Student: A tryptophan sits between a glycine and a proline in a loop of our target, a thioesterase superfamily protein from Actinomycetes. What does a nanobody need to fit the surface around it?

The target sequence is MAVYRHRVRYHEADAQGFLFNSRYLELADVAMTEFFRSLGWPYRELIACGADPAVVSAHVTYVKPARFDDVLDVDVRCSRVGRSSFQLDMTVTRDADTIALMELVYVNVDAEAARSRPLPEAVAEVLRECAARSANDGEDG

The starting nanobody is QLQLVESGGGLVQAGGSMRLSCAASGTSDVGAMGWHRQAPGKQRELVARIYKKVTYYDDSVKGRFTISRDNTKNTVYLQMNSLKVEDTAVYYCAAYARYDSPEYNLYSEYWGQGTQVTVSS

Structure prediction before any mutation:
């Protein structure tokens, strides 16, 4: 189920009328925060408990163009949880059409020390529930 | 809109037990649910939270309180055992739920009206 819905704005389209490629990373950022909110971790609580994720890798596959005034849904799944890192896989759709696929790797950082640190157990536990049980539930189909 | 209806608060002696419940009605897309409490003169604080099978407890209640959820009714429960005077507070149900619209969906935090729990010595 999608965690974020976005209507493409005029200023987000490039000269060809397509949602500009870098805008997908902005969708991913909002989707990540909505994903954690749905797990009970709004941004302030997430940061306060010691989870301050920074993107260290982003891979985007552009399948079909999105255009001004399109309504896009972003679905988020957790595919991997490490000691200090995790991966979120995101699917952007328009009316059931796949528009883009994104794989983002995050590392929990201590921003003041400029280094990684282990995920707080409370956060890692919900991420593992999403990763392991979603893979087993994943589709059921 | 999502509505949260709490029940189960009241007066109890120290060492006793009490069960709070909170039913969510409205939208069906409810994520995490939980309980917060606010003692007089203090900030509201998280007591327990549940998402699917994963639970979280504040250290002050660990081993004494149990959160559970009935997803068929979208109802969350807080079983409070071995109650202490320090547990006296207004307890608030919270839920993270999505409100769908044709153009936007975002998760919002919804709160119950609160129920008083008073533990007497």
């Amino acid at each position: 189920m999608a965690v974020y819905r976005h209507r493409v704005r005029y200023h987000e389209a490039d000269a060809q009328g397509f949602l500009f490629n870098s805008r997908y990373l902005e969708l991913a950022d909002v989707a990540m925060t909505e994903f954690f909110r749905s797990l009970g971790w709004p941004y302030r609580e997430l940061i306060a408990c010691g989870a301050d994720p920074a993107v260290v890798s982003a891979h985007v596959t552009y399948v079909k163009p999105a255009r001004f005034d399109d309504v896009l849904d972003v679905d988020v799944r957790c595919s991997r949880v490490g000691r200090s890192s995790f991966q979120l896989d995101m699917t952007v759709t328009r009316d059931a059409d796949t528009i883009a696929l994104m794989e983002l790797v995050y590392v929990n950082v201590d921003a003041e020390a400029a280094r990684s640190r282990p995920l707080p157990e409370a956060v890692a536990e919900v991420l593992r529930e999403c990763a392991a049980r979603s893979a087993n539930d994943g589709e059921d189909g | 809109q999502l509505q949260l209806v709490e029940s189960g608060g009241g007066l109890v002696q120290a060492g006793g037990s009490m069960r709070l419940s909170c039913a969510a009605s409205g939208t069906s897309d409810v994520g995490a649910m939980g309980w917060h409490r606010q003692a007089p003169g203090k900030q509201r604080e998280l007591v327990a939270r549940i998402y699917k099978k994963v639970t979280y407890y504040d250290d002050s209640v660990k081993g004494r309180f149990t959160i559970s959820r009935d997803n068929t009714k979208n109802t969350v429960y807080l079983q409070m055992n071995s109650l202490k005077v320090e547990d006296t507070a207004v307890y608030y149900c919270a839920a993270y739920a999505r409100y769908d619209s044709p153009e936007y969906n975002l998760y919002s935090e919804y709160w119950g009206q609160g129920t008083q729990v008073t533990v007497s010595s």

Tutor: That tryptophan is the target's W41, with helices and an N-terminal strand making up much of the site. However plausible they sound, all the structures and binding effects here are computed rather than measured. Numbering runs sequentially along each chain, with no antibody scheme.

Student: The first trial pairs V54Y in the binder's CDR2 with Y104E in CDR3. How does it fare?

Tutor: It is far inferior to the start by the score. Originally V54 rests against the target's helical E125, V126 and E129, while Y104 touches and hydrogen-bonds to the target's R9. The variant has no reliable pose. Tyrosine may crowd the helix, or glutamate may be a poor substitute for the ring, but the two effects cannot be separated.

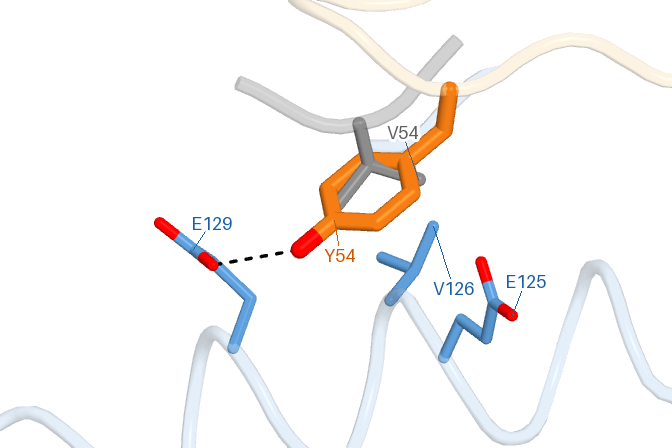
V54Y is shown with the old side chain in gray, the new one in orange and target residues E125, V126 and E129 in blue. Dashes in these pictures mark polar contacts in a single prediction; the text follows the consensus of the predictions, so the two can differ.

Student: What about E103Y in CDR3?

Tutor: By the score, it is far inferior to the start. The binder's E103 lies against R7 on a target strand and forms a salt bridge with it. Tyrosine cannot supply that negative charge, a likely cost, though its own placement is uncertain.

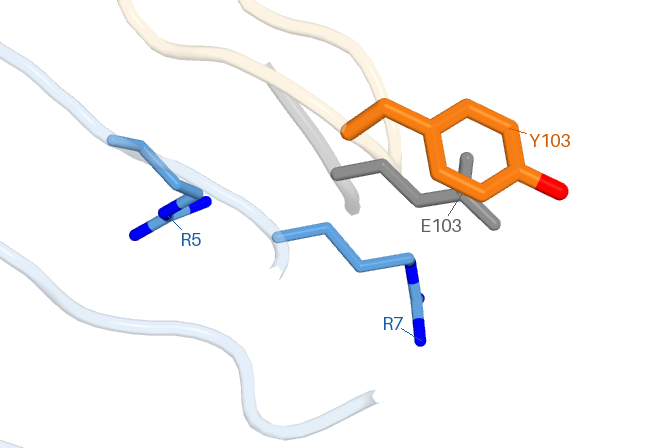
E103Y is shown with target residues R5 and R7.

Student: And Y51D in CDR2?

Tutor: The start is far superior by the score. The binder's Y51 contacts the target's L39 and C130, both nonpolar helix residues. No dependable pose emerges for the variant, but a short, charged aspartate is presumably ill suited to covering that patch.

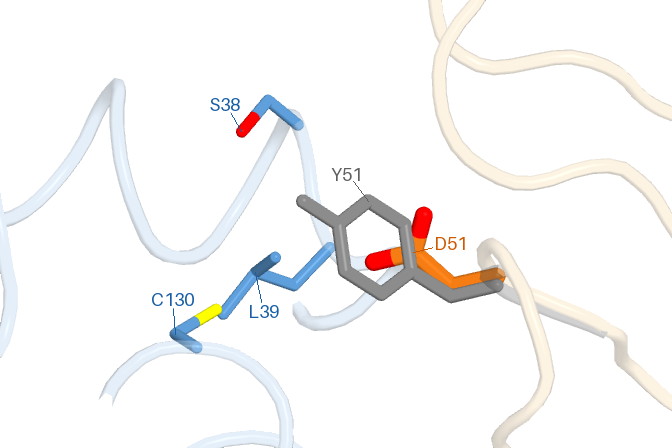
Y51D is laid onto the earlier design's pose, beside target residues S38, L39 and C130.

Student: What does a small side chain do at binder position 103, as in E103S?

Tutor: That mutation is inferior by the score, so the start remains the best design so far. Serine's position is unresolved, but like tyrosine it cannot form a salt bridge with the target's R7. With both a small and a large neutral residue falling short, the charge seems to matter.

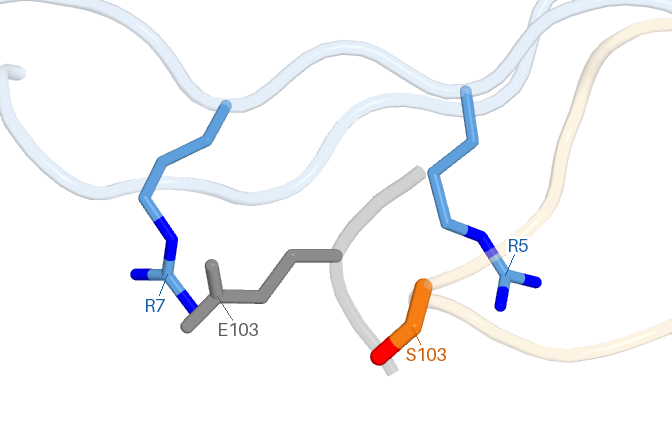
E103S is overlaid on the earlier design's pose, with target residues R5 and R7.

Student: How does N105L in CDR3 compare?

Tutor: It is superior by the score and becomes the best design so far. Asparagine touches the target's Y4 and R5 and hydrogen-bonds to the R5 backbone. Leucine gives up that side-chain bond but lies along more of the target, from A2 through V3 and Y4 to R5. The broader packing probably outweighs the costs elsewhere: the binder's L106 loses its packing against the target's Y4 and E34, and the binder's R98 comes near the target's similarly charged R5.

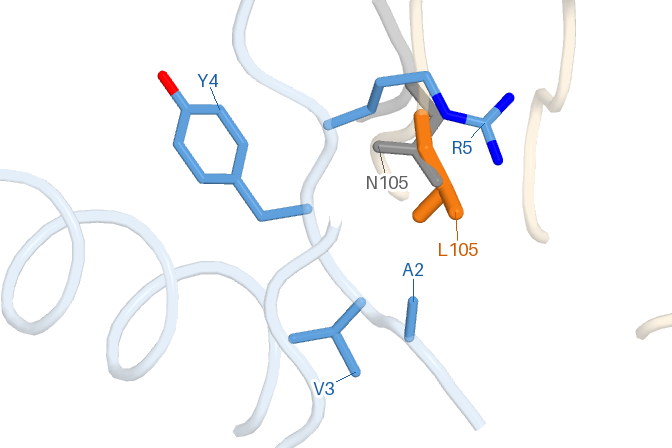
N105L is shown with target residues A2, V3, Y4 and R5.

Student: With N105L carried forward, what does the neighboring Y104T do?

Tutor: The result is inferior by the score. In this background the binder's Y104 only grazes the target's R5, and threonine does the same. The contacts don't explain the drop.

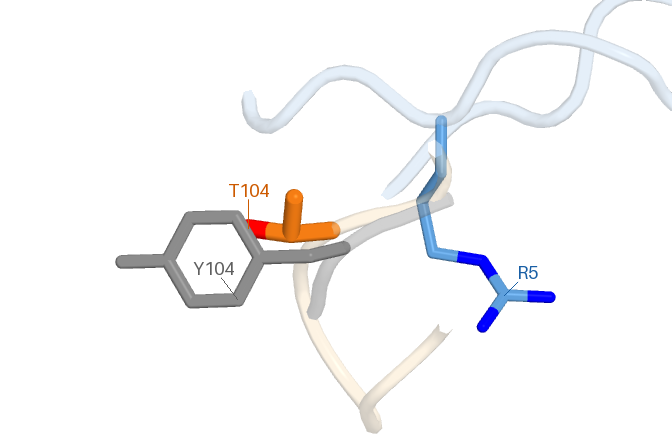
Y104T is shown beside target residue R5.

Student: Farther along CDR3, what happens with Y107L?

Tutor: Leucine is inferior to tyrosine by the score. The binder's Y107 sits against the target's V3, R37 and S38, and makes a hydrogen bond involving backbone with E34. Leucine touches all these residues, but that bond is gone. Elsewhere, the binder's Y56 gains contact with the target's A122, and the binder's R49 loses contact with the target's W41. The ring may seat CDR3 between strand and helix in a way leucine cannot.

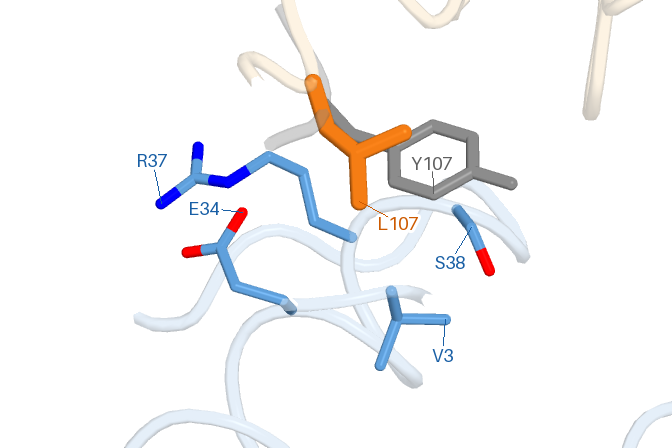
Y107L is shown with target residues V3, E34, R37 and S38.

Student: Suppose K53H in CDR2 comes together with Y107D.

Tutor: That pair is far inferior by the score and cannot be placed reliably. The binder's K53 only brushes the target's E129 beforehand, whereas Y107 has the extensive contacts just described. Aspartate would remove the ring and could put a negative charge near the target's E34. That is a plausible cause, but histidine may contribute too.

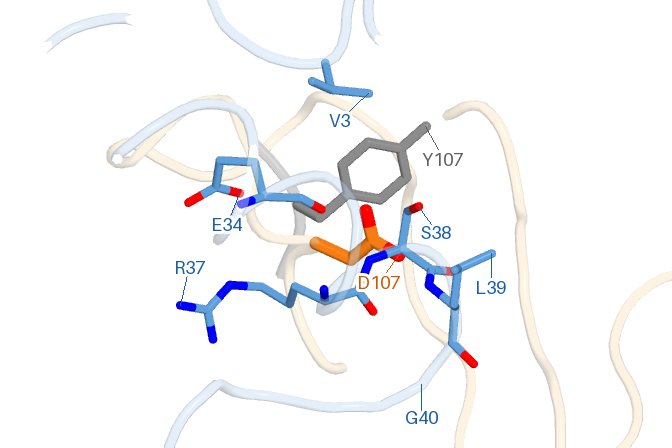
Y107D is laid onto the earlier design's pose, among target residues V3, E34, R37, S38, L39 and G40.

Student: What about R49S in CDR2 with Y96L in CDR3?

Tutor: By the score, the combination is far inferior to the best design so far. Both original residues meet the target's tryptophan loop: R49 at G40 and W41, and Y96 at G40 and P42, plus the helical R37. Shortening both may leave that loop poorly covered, though there is no trustworthy pose to check, and this trial cannot divide the blame.

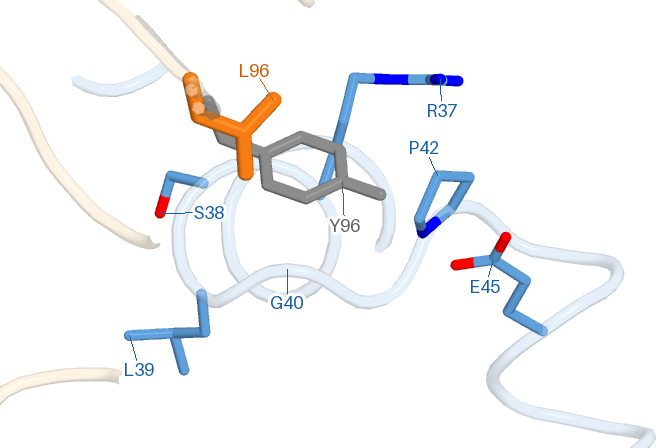
Y96L is shown with target residues R37, S38, L39, G40, P42 and E45.

Student: How does K52L in CDR2 turn out?

Tutor: It is about level by the score and is not carried forward. Lysine leans on the target's E129, and leucine keeps that contact while also reaching R133. Apparently this position does not depend on a positive charge, and an added contact need not bring a gain.

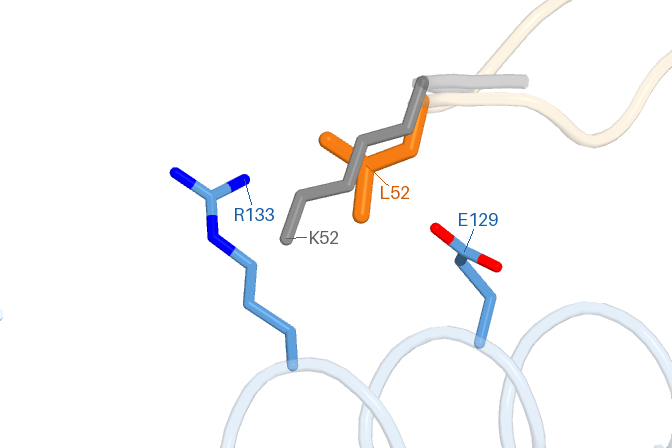
K52L is shown with target residues E129 and R133.

Student: And Y96L on its own?

Tutor: Even alone it is far inferior by the score, with no settled pose. So this mutation is enough for a large loss, although the effect of R49S remains unknown. Leucine probably cannot reproduce the way tyrosine's flat ring lies against the target's R37, G40 and P42.

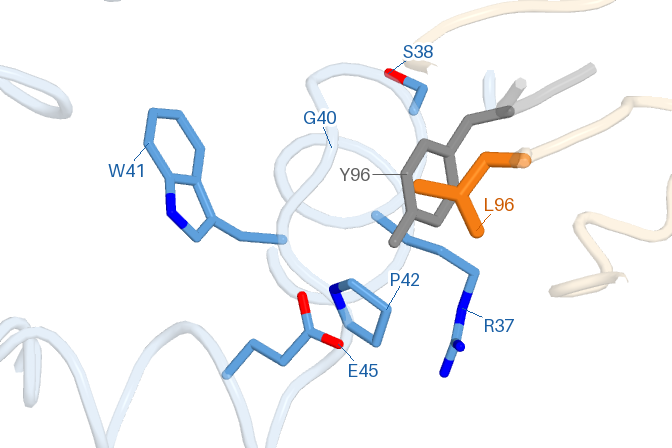
Y96L is shown among target residues R37, S38, G40, W41, P42 and E45.

Student: Over in CDR1, what does D29Y do?

Tutor: It gives a design that is superior by the score, and it joins N105L in the best design so far. The binder's D29 has no consistent contact with the target, while tyrosine reaches the target's M1. An aromatic ring suits methionine's nonpolar side chain, so the gain plausibly comes from extending the interface.

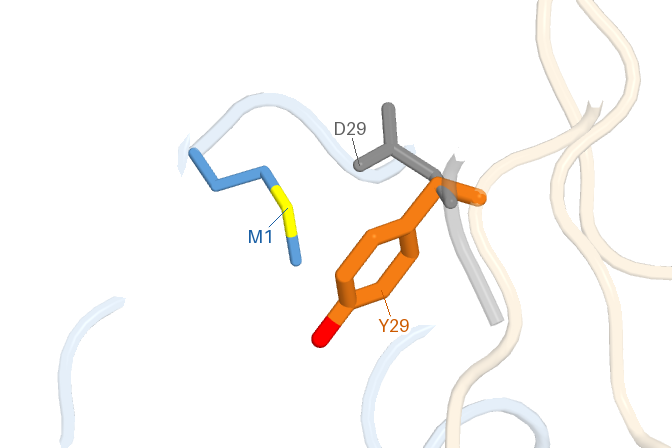
D29Y is shown beside target residue M1.

Student: From there, how does Y51R fare?

Tutor: Arginine is far inferior by the score. Here the binder's Y51 covers the target's L39, V126 and C130, and the variant's pose is uncertain. Replacements of either charge have now fared badly, which suggests that this nonpolar patch prefers an uncharged ring.

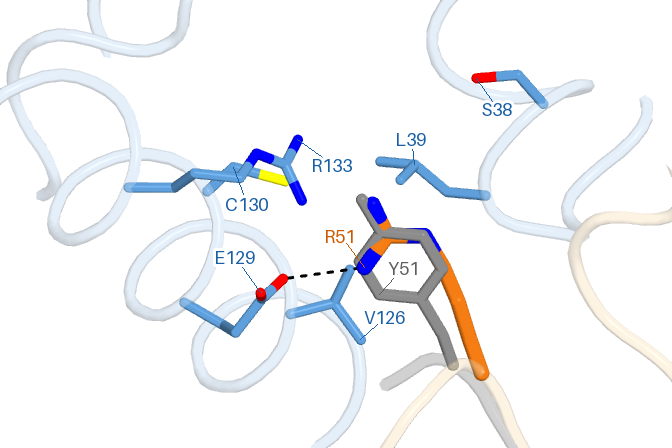
Y51R is shown with target residues S38, L39, V126, E129, C130 and R133.

Student: What about a larger aromatic at binder position 96, with Y96W?

Tutor: By the score, it is far inferior. Tryptophan touches the same target residues as tyrosine, R37, G40 and P42, while the binder's Y51 loses contact with the target's C130. The extra bulk may shift the fit, though these contacts hardly explain so large a drop. Taken with leucine, it suggests that tyrosine's particular shape or its hydroxyl matters here.

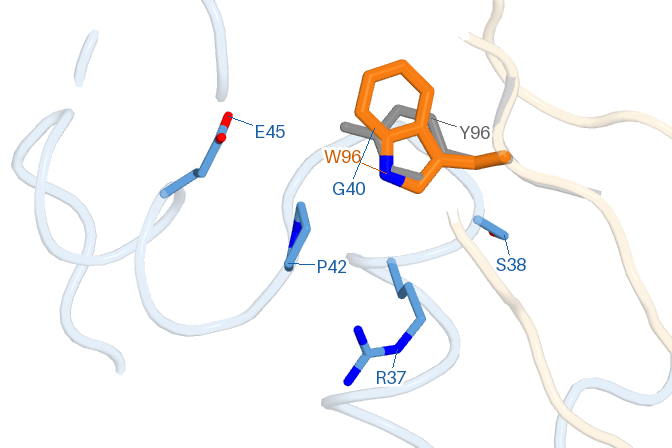
Y96W is shown with target residues R37, S38, G40, P42 and E45.

Student: And R49K in CDR2 together with L106G in CDR3?

Tutor: That pair is far superior by the score, and both mutations are kept. Just before this trial, the binder's R49 rests on the target's G40 and W41. Lysine retains the W41 contact, hydrogen-bonds to the G40 backbone and forms a salt bridge with the target's E45, polar links that arginine makes in the starting design. Binder position 106 only skims the target's V3 and E34, whether leucine or glycine.

Elsewhere, the binder's Y51, Y56 and R98 gain contact with the target's E129, W41 and M1, respectively. Lysine may fit the loop more neatly, and glycine may let CDR3 relax, but neither can be credited alone.

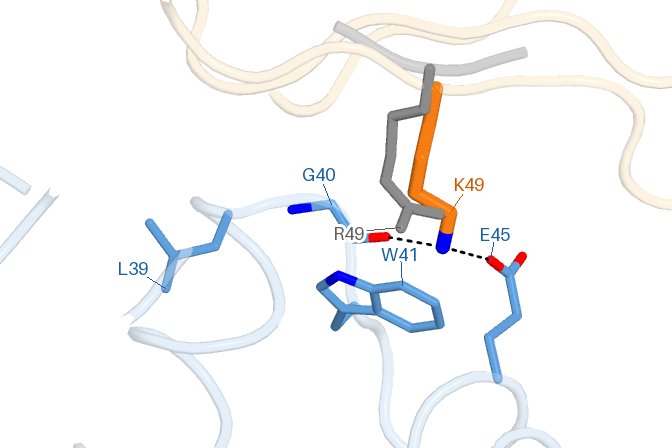
R49K is shown with target residues L39, G40, W41 and E45.

Student: Which design is best overall?

Tutor: The one carrying D29Y, R49K, N105L and L106G. It is far superior to the start by the score, and its interface is predicted with confidence.

Its sequence is QLQLVESGGGLVQAGGSMRLSCAASGTSYVGAMGWHRQAPGKQRELVAKIYKKVTYYDDSVKGRFTISRDNTKNTVYLQMNSLKVEDTAVYYCAAYARYDSPEYLGYSEYWGQGTQVTVSS

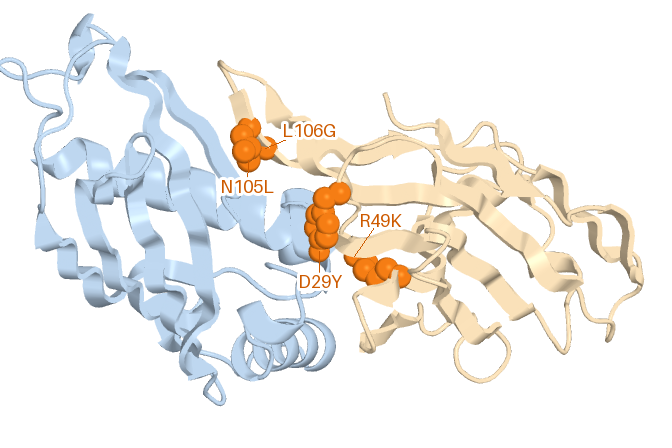
The whole final complex is shown with the target in pale blue, the binder in pale orange and the side chains that differ from the start as orange spheres.

Student: So what does this target want from a binder?

Tutor: The predictions favor a core of binder tyrosines: Y51 on the target's nonpolar L39, V126 and C130, Y96 against R37, G40 and P42, and Y107 between V3 and the helix bearing S38. Toward the target's N-terminus, they favor an acidic E103 opposite R7, a hydrophobic L105 along A2 to R5, and an aromatic Y29 on M1. They also favor the binder's K49, facing the target's G40 and E45, in combination with a glycine at binder position 106.

Binder position 52 accepts lysine or leucine, while Y104 is best retained despite its modest contacts. For predicted binding, avoid a charge at binder position 51, a neutral residue at 103, leucine or tryptophan at 96, and loss of the ring at 107.